# Recognizing a Basic Helix–Loop–Strand Surface: An Antibody Fv Case Study

The target was a sugar metabolism transcriptional regulator from unclassified Thermopetrobacter; the sequence shown may be one domain of it. The binder was an antibody Fv, with one heavy and one light variable domain.

Target sequence: MLSAIHGYLKEHGPAPLADIAAHVGAEPAAVLPMLELLEKKGRVRRIEMTETMCGACTRCAPTARIEWAACG

Starting Fv, heavy and light chains: VH: EVKLVESGGGLVKPGGSLKLSCAASGFTFSDYSMSWIRQTPEKRLEWVATITISGGTTYYPDSVKGRFTISKDNARNTLYLQMSSLRSGDTALYYCTRFQEGEGPRAVWGQGTTVTVSS VL: DVLMTQTPLSLPVSLGDQASISCRSSQSLDDDLGDNDLEWYLQKPGQSPKLLIYKVSNRYSGVPDRFSGSGSGTDFTLKISRVEAEDLGVYYCFQDFGTTETFGSGTKLEIK

In silico complex, binder last:
């Protein structure tokens, strides 16, 4: 599974956990520890993206989105 | 010059607590995974804790899990090890180490700080 | 947990001899990416450990070419082709497979 995860990220670029899990056919909860191990070893990097969600309402709340990218 | 300097060691009774610090300089601290490794009086090297680049994930051996917490403060360029419920088996020289960028090994080590757990 | 068995524990040599140190893991260290994070360190008296070899056989920057590493799976070897006085000290193998990290017990390279 590690090689499938890493290969997906190298070929398709940065992706959120849900997309990676769908690609490898596993639950996100099973994939996350593998991404964390790859990050420990420096083969992937966690990227935090901040989006501000503003609709018609008067409140704005930032929304963090985490993507994973292959290093290299 | 890339440099790691550990501090905070000392003499502590069993059941006590200590917080170790590792001051880093000469590199972009936030780009690296880091570890604590200790050397026992018998000269055995034991891995103690690892924290990933982002600080979001930590790893521990069973011997310290639940008693030790590794953390990094990127604003202060400092790695920490909070130790609690200390035992005589925790007596060691504690090294701070940094991974090389990418798929690198631990090439940068400090000089260590001594923790002695004794009645 | 992965156990690392290092032999011999003490290796007396004469200067100029070839030295060979063995490290055996309790399970294969080959990952499914085709990599192996087996490392060798040298600790001289009064110093921190210094990296010699990473990923089984790659010499770290500044390490003389008389040092070589080899092996795969569970069996690994560090060789020193001609021992010099600066090579004396304790050698440790190290593995970083999965979520745990383990050192061997050490091999003291010393003069006969």
């Amino acid at each position: 599974m590690l090689s499938a995860i890493h290969g997906y990220l190298k070929e398709h670029g940065p992706a959120p956990l849900a997309d990676i899990a769908a690609h490898v056919g596993a639950e996100p909860a099973a994939v996350l520890p593998m991404l964390e191990l790859l990050e420990k070893k420096g083969r992937v990097r966690r990227i935090e993206m901040t989006e501000t969600m503003c609709g018609a309402c008067t409140r704005c709340a930032p929304t963090a989105r985490i993507e994973w990218a292959a290093c290299g | 010059e890339v440099k790691l300097v550990e501090s905070g060691g000392g003499l502590v009774k069993p059941g006590g607590s200590l917080k170790l610090s590792c001051a880093a300089s000469g590199f972009t601290f936030s780009d690296y995974s880091m570890s604590w490794i200790r050397q026992t009086p018998e000269k055995r090297l034991e891995w103690v804790a690892t924290i990933t680049i982002s600080g979001g994930t930590t790893y521990y051996p069973d011997s310290v899990k639940g008693r030790f917490t590794i953390s990094k403060d990127n604003a202060r360029n400092t790695l920490y090890l909070q130790m609690s419920s200390l035992r005589s088996g925790d007596t060691a020289l504690y090294y701070c180490t940094r991974f090389q960028e990418g798929e690198g090994p631990r090439a940068v080590w400090g000089q260590g700080t001594t923790v002695t757990v004794s009645s | 947990d992965v156990l690392m068995t290092q032999t011999p524990l003490s290796l007396p040599v004469s200067l100029g001899d070839q030295a060979s140190i063995s490290c055996r893991s309790s399970q294969s260290l080959d990952d499914d990416l085709g990599d192996n994070d087996l490392e060798w360190y040298l600790q001289k008296p009064g110093q921190s450990p210094k990296l010699l070899i990473y990923k089984v056989s790659n010499r770290y920057s500044g390490v003389p070419d008389r040092f070589s590493g080899s092996g795969s799976g569970t069996d690994f070897t560090l060789k020193i082709s001609r021992v010099e006085a600066e090579d004396l000290g304790v050698y440790y193998c190290f593995q970083d497979f999965g979520t745990t990290e383990t050192f061997g017990s050490g091999t003291k390279l010393e003069i006969k």

Residues are numbered sequentially along each chain, not by an antibody numbering scheme. Structures and binding outcomes alike were computed; no affinity was measured, so every outcome below is a prediction.

The modelled site combined target helix residues Leu2, Ser3, His6 and Glu36 to Lys41, loop residues Gly42 and Arg43, and strand residues Val44 to Arg46. It was strongly basic, with Lys40, Lys41, Arg43, Arg45 and Arg46 close together and Glu36 and Glu39 as the acidic exceptions. The starting Fv could not be placed on this surface with confidence, so its own contacts were unknown. Each variant was compared with the baseline, meaning the best design up to that point.

## 1. Light E101D

Engineered into the starting Fv, the light E101D mutation was predicted to preserve binding to the target. The baseline stayed as it was.

Light residue 101 lies in CDR-L3. Glutamate and aspartate are both acidic, and aspartate is one carbon shorter. Neither version gave a dependable placement, so no contacts were available to explain the result. The retained negative charge may be why little changed.

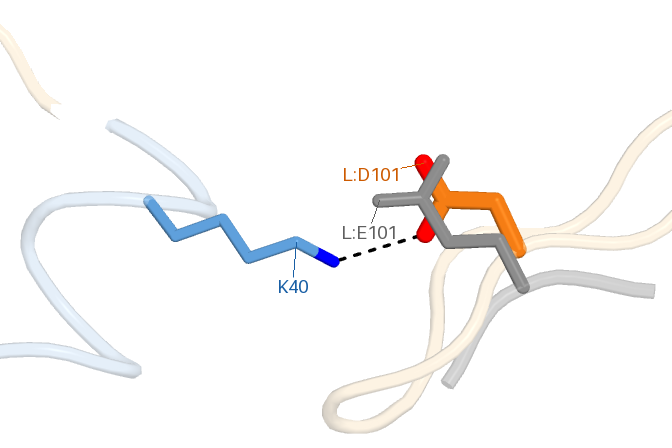
Close-up of light E101D, with the old side chain in gray, the new one in orange and target Lys40 in blue. Throughout, dashed lines are the polar contacts of just the one model drawn; a bond that most other predictions lack is treated as absent in the text.

## 2. Heavy G56V

Computed heavy G56V vs. the baseline; outcome positive for binding. The mutation was carried forward.

Heavy residue 56 lies in CDR-H2. Glycine has no side chain, and its contacts before the change could not be modelled reliably. In the variant, Val56 rested against target Arg46. A plausible reason for the predicted gain is that valine offered a nonpolar surface to the carbon-rich stretch of the arginine side chain.

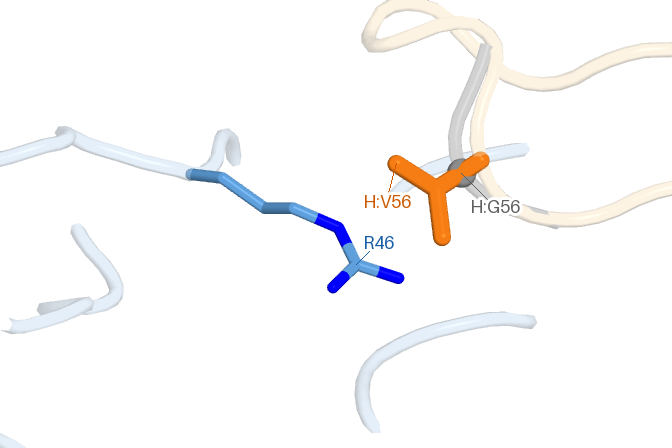
Close-up of heavy G56V, with target Arg46 drawn.

## 3. Heavy T52E

Variant heavy T52E. Predicted outcome: a large loss of affinity. The baseline, now carrying heavy G56V, was kept.

Thr52 lies in CDR-H2. In the baseline it hydrogen-bonded to target Glu39 and sat against both Glu39 and Lys40. With glutamate in its place, no trustworthy placement remained. The likely difficulty was a larger, negatively charged side chain beside the target's own Glu39, where a small neutral one had fitted.

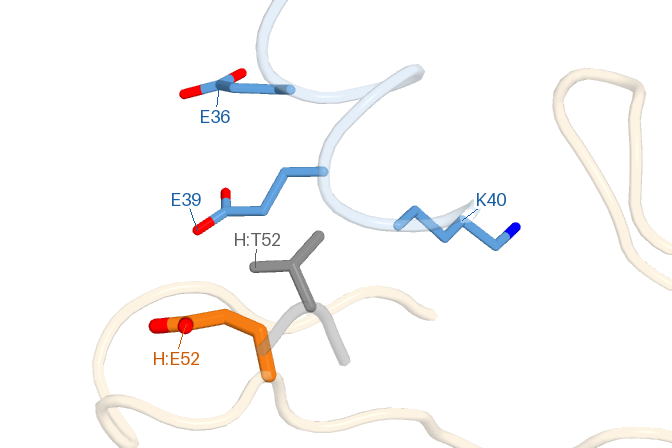
Close-up of heavy T52E, with target Glu36, Glu39 and Lys40 drawn.

## 4. Heavy T50N

Engineered into the baseline, the heavy T50N mutation was predicted to loosen binding to the target. It was not retained.

Thr50, also in CDR-H2, had lain against target Lys40. The asparagine variant had no well-supported placement, so its new contacts could not be read. Asparagine is somewhat larger and more polar than threonine, and either property may have suited this spot beside Lys40 poorly.

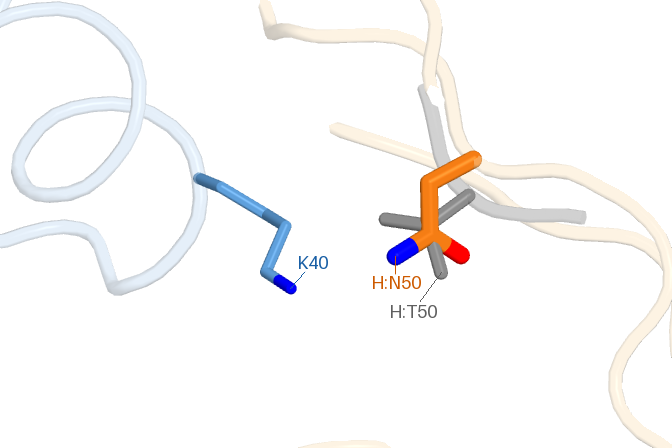
Close-up of heavy T50N, with target Lys40 drawn.

## 5. Light F97K

Computed light F97K vs. the baseline; outcome positive for binding. The mutation joined heavy G56V in the baseline.

Light residue 97 lies in CDR-L3. Phe97 had only grazed target Lys41; Lys97 made similarly slight contact with Lys41 and also reached Leu37. A lysine near a target lysine would not be expected to help through charge. The added touch on Leu37 may have contributed, but contacts this light do not fully explain the predicted gain.

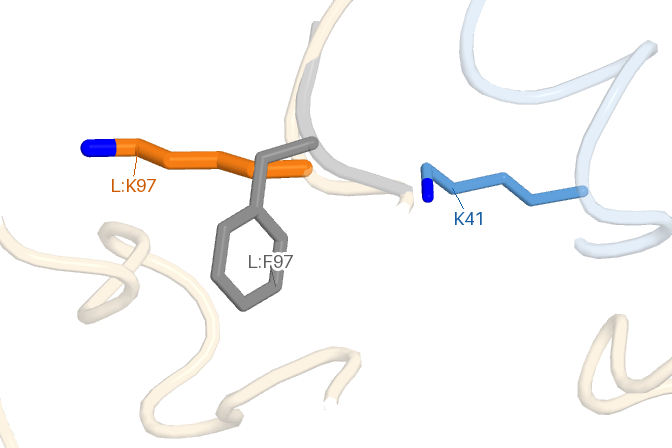
Close-up of light F97K, with target Lys41 drawn.

## 6. Heavy T52R

Variant heavy T52R. Predicted outcome: a large loss of affinity. The baseline was unchanged.

This mutation returned to heavy Thr52, with its hydrogen bond to target Glu39 and its contacts with Glu39 and Lys40. Arginine could in principle have paired with Glu39, yet the variant lost any confident placement. Glutamate had fared just as badly here, so the sign of the charge is unlikely to be the whole story. The shared feature was a long, charged side chain replacing a compact neutral one.

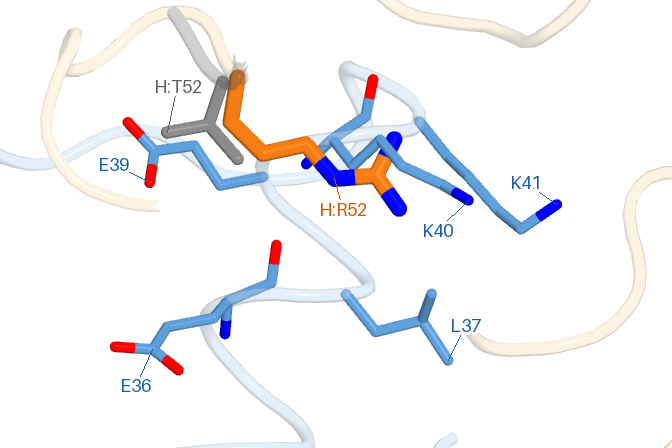
Close-up of heavy T52R, the variant laid onto the earlier design's pose, with target Glu36, Leu37, Glu39, Lys40 and Lys41 drawn.

## 7. Light G98P

Engineered into the baseline, the light G98P mutation was predicted to loosen binding to the target by a wide margin. It was set aside.

Gly98 lies in CDR-L3, where its backbone hydrogen-bonded to target Lys40. The proline variant had no reliable placement, and that contact could no longer be seen. Proline is bulkier and far more rigid than glycine, which probably disturbed the loop.

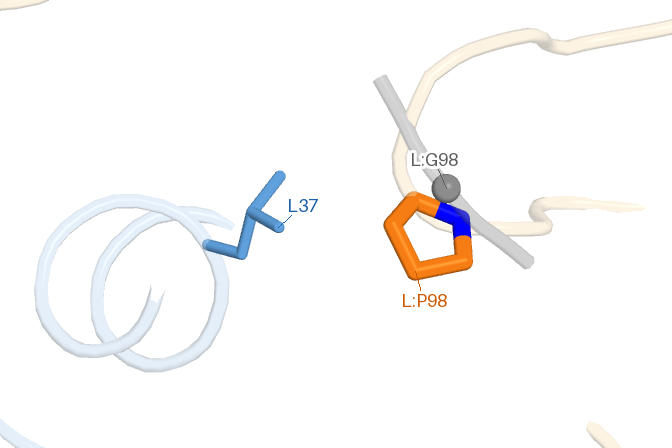
Close-up of light G98P, with target Leu37 drawn.

## 8. Light G98Q

Computed light G98Q vs. the baseline; outcome negative for binding. Glycine was kept.

Here the backbone hydrogen bond from light residue 98 to target Lys40 survived the change, so its loss cannot account for the result. What glutamine shared with proline was added bulk at a glycine position, and this may be what the loop tolerated poorly.

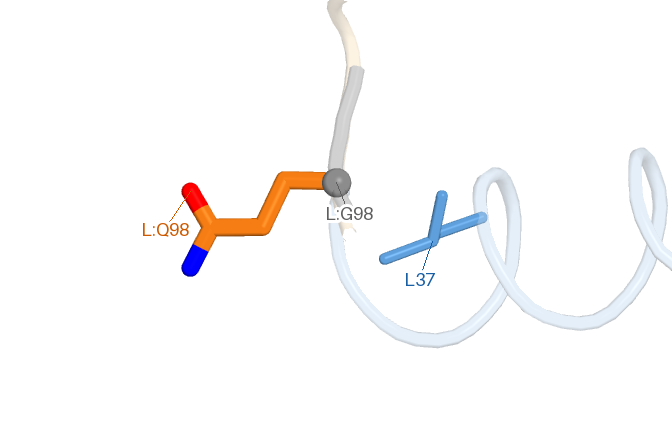
Close-up of light G98Q, with target Leu37 drawn.

## 9. Heavy V56Q

Variant heavy V56Q. Predicted outcome: no change in affinity. Val56 stayed in the baseline.

Both the valine in CDR-H2 and its glutamine replacement lay against target Arg46. Elsewhere, heavy Glu101 gained a contact with target Lys41, though without a predicted benefit. The likely reading is that Arg46 can accommodate either a nonpolar or a neutral polar side chain from this position.

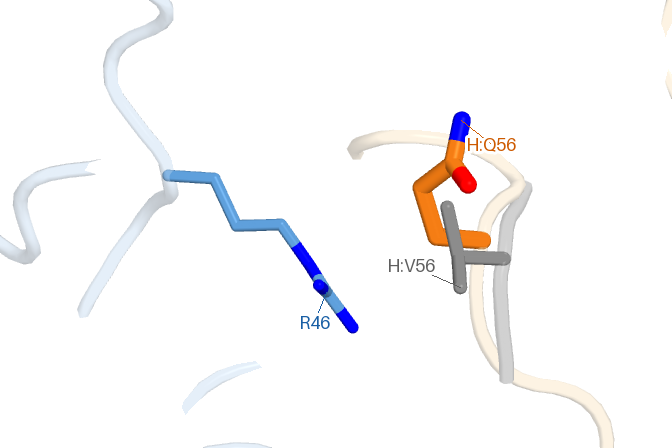
Close-up of heavy V56Q, with target Arg46 drawn.

## 10. Heavy E103D

Engineered into the baseline, the heavy E103D mutation was predicted to preserve binding to the target. The baseline was not altered.

Glu103, in CDR-H3, had made no lasting contact with the target. Asp103 lay against target Arg43 and formed a salt bridge with it. Such a pairing of opposite charges would ordinarily look favorable, but it brought no predicted gain, and the contacts do not show why.

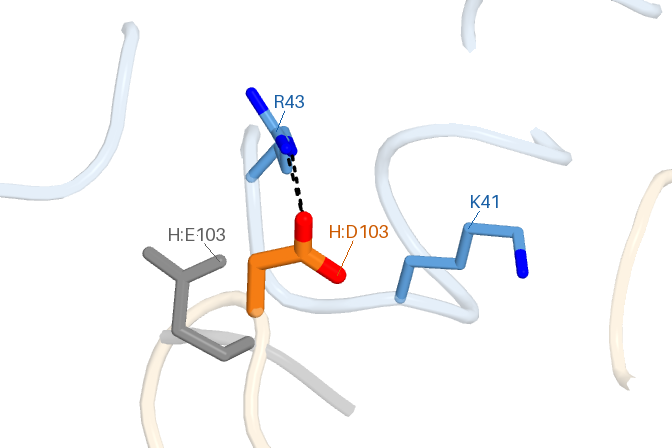
Close-up of heavy E103D, with target Lys41 and Arg43 drawn.

## 11. Light K97T

Computed light K97T vs. the baseline; outcome negative for binding. Lys97 was retained.

The lysine in CDR-L3 had lightly touched target Leu37 and Lys41. The shorter threonine kept only the slight contact with Lys41. Light Leu33 gained a contact with target Arg43, but this did not offset the predicted loss. Threonine's shorter reach is a reasonable explanation, since contact with Leu37 had appeared with lysine and vanished with threonine.

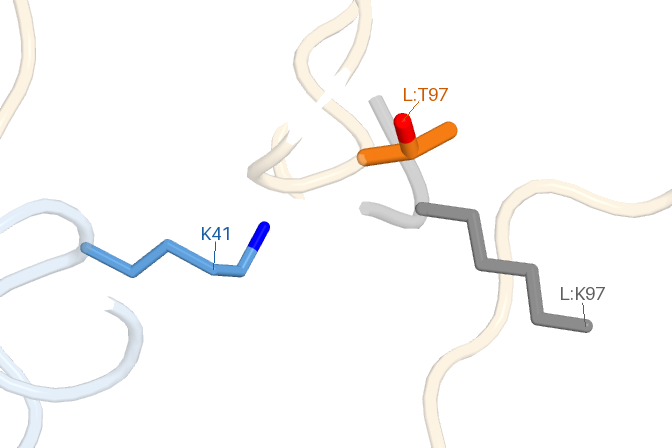
Close-up of light K97T, with target Lys41 drawn.

## 12. Heavy S33H

Variant heavy S33H. Predicted outcome: a large loss of affinity. Serine was kept.

Ser33 lies in CDR-H1. Its side chain hydrogen-bonded to the backbone of target Lys40, and the residue sat closely against that lysine. The histidine variant had no confident placement. Histidine's much larger ring probably could not occupy the space that serine had filled.

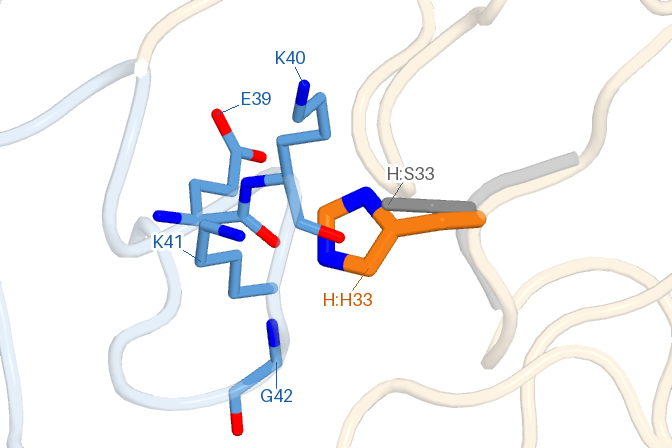
Close-up of heavy S33H, the variant laid onto the earlier design's pose, with target Glu39, Lys40, Lys41 and Gly42 drawn.

## 13. Light V56A

Engineered into the baseline, the light V56A mutation was predicted to tighten binding to the target. It was carried forward with heavy G56V and light F97K.

Light residue 56, in CDR-L2, made no lasting target contact as either valine or alanine. Any effect must therefore have been indirect. The one change seen was that light Leu33, in CDR-L1, now rested against target Leu38. That nonpolar pairing may have helped, though how a trimmed side chain at position 56 would promote it is unclear.

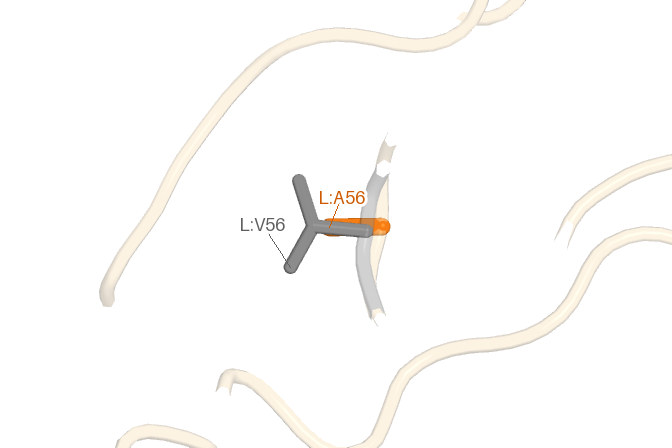
Close-up of light V56A; no target residue is close enough to be drawn.

## 14. Heavy T50A

Computed heavy T50A vs. the baseline; outcome positive for binding. Alanine replaced threonine in the baseline.

Thr50 had lain against target Lys40, whereas Ala50 only brushed it. The backbone of heavy Ile53 gained a hydrogen bond to target Glu39. Against that, heavy Ser33 lost a hydrogen bond to the backbone of Glu39, heavy Thr52 lost its hydrogen bond to Glu39, and the backbone of light Gly98 lost its hydrogen bond to Lys40. Heavy Arg106 also came near Lys40, which carries the same charge. This tally does not explain a predicted gain. Alanine's smaller size may have eased the fit, in keeping with the poorer result for the larger asparagine.

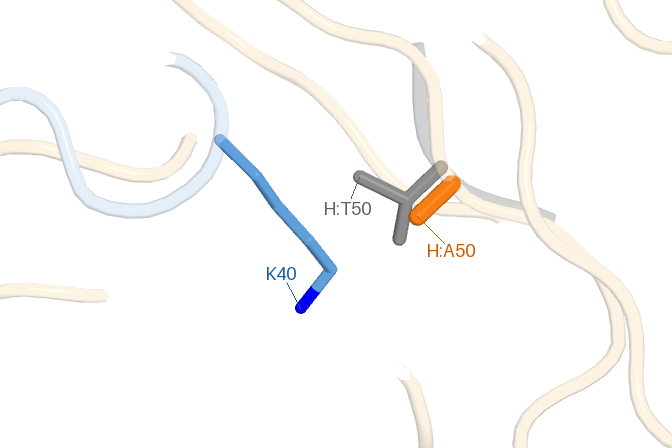
Close-up of heavy T50A, with target Lys40 drawn.

## 15. Heavy F99Q

Variant heavy F99Q. Predicted outcome: a loss of affinity. Phenylalanine was kept.

Phe99, in CDR-H3, had lain against target Lys41. Gln99 made only slight contact with Lys40, and the contact between light Leu33 and target Leu38 disappeared. The probable cause was the loss of a broad aromatic face beside the lysine.

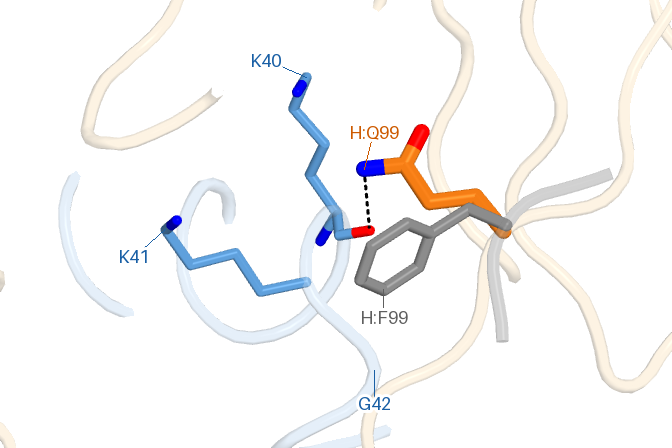
Close-up of heavy F99Q, with target Lys40, Lys41 and Gly42 drawn.

## The final design

The best design overall carried heavy T50A + G56V and light V56A + F97K. It was predicted to bind far better than the starting Fv, and its interface was modelled with moderate confidence.

Final Fv, heavy and light chains: VH: EVKLVESGGGLVKPGGSLKLSCAASGFTFSDYSMSWIRQTPEKRLEWVAAITISGVTTYYPDSVKGRFTISKDNARNTLYLQMSSLRSGDTALYYCTRFQEGEGPRAVWGQGTTVTVSS VL: DVLMTQTPLSLPVSLGDQASISCRSSQSLDDDLGDNDLEWYLQKPGQSPKLLIYKASNRYSGVPDRFSGSGSGTDFTLKISRVEAEDLGVYYCFQDKGTTETFGSGTKLEIK

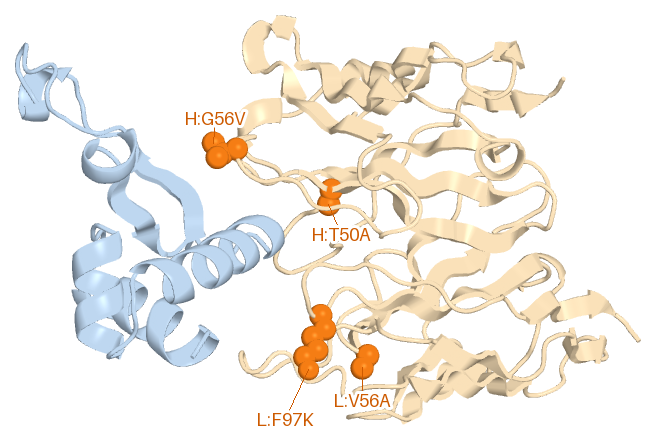
The whole final complex, with the target in pale blue, the binder in pale orange and the side chains that differ from the start as orange spheres.

## What this target wants from a binder

The predictions favor a compact, mostly neutral CDR-H2 over target Glu36, Glu39, Lys40 and Arg46. Heavy position 52 favored threonine over either long charged residue tried, and position 50 favored alanine over threonine, with asparagine worse than threonine. At position 56, valine improved on glycine, while glutamine matched valine. Nearby, heavy Ser54 and Thr57 supplied hydrogen bonds to Glu39, Glu36 and Arg46, although neither was varied.

Heavy position 33 favored a small serine against Lys40, and position 99 favored an aromatic side chain beside Lys41. On the light chain, position 98 favored glycine, and position 97 favored lysine over both phenylalanine and threonine. Alanine was preferred to valine at light position 56, for reasons the contacts leave open. Light Leu33 offered a nonpolar surface to Leu2 and Leu38.

Acidic side chains suit the basic part of the site. In the final model, heavy Asp31 paired with Arg45, heavy Glu101 and light Asp35 with Arg43, light Asp37 and Asp96 with Lys41, and light Glu101 with Lys40. Only the last of these was varied, and aspartate there scored much like glutamate. An extra acid is no guarantee of improvement, as heavy E103D showed.

The changes to avoid are bulk at heavy position 33 or light position 98, and long charged side chains at heavy position 52. Heavy Arg106 and light Lys55 sit near target residues of like charge and may be worth revisiting, but neither was tested, and light Lys97 shows that a positive charge near this surface is not always unfavorable.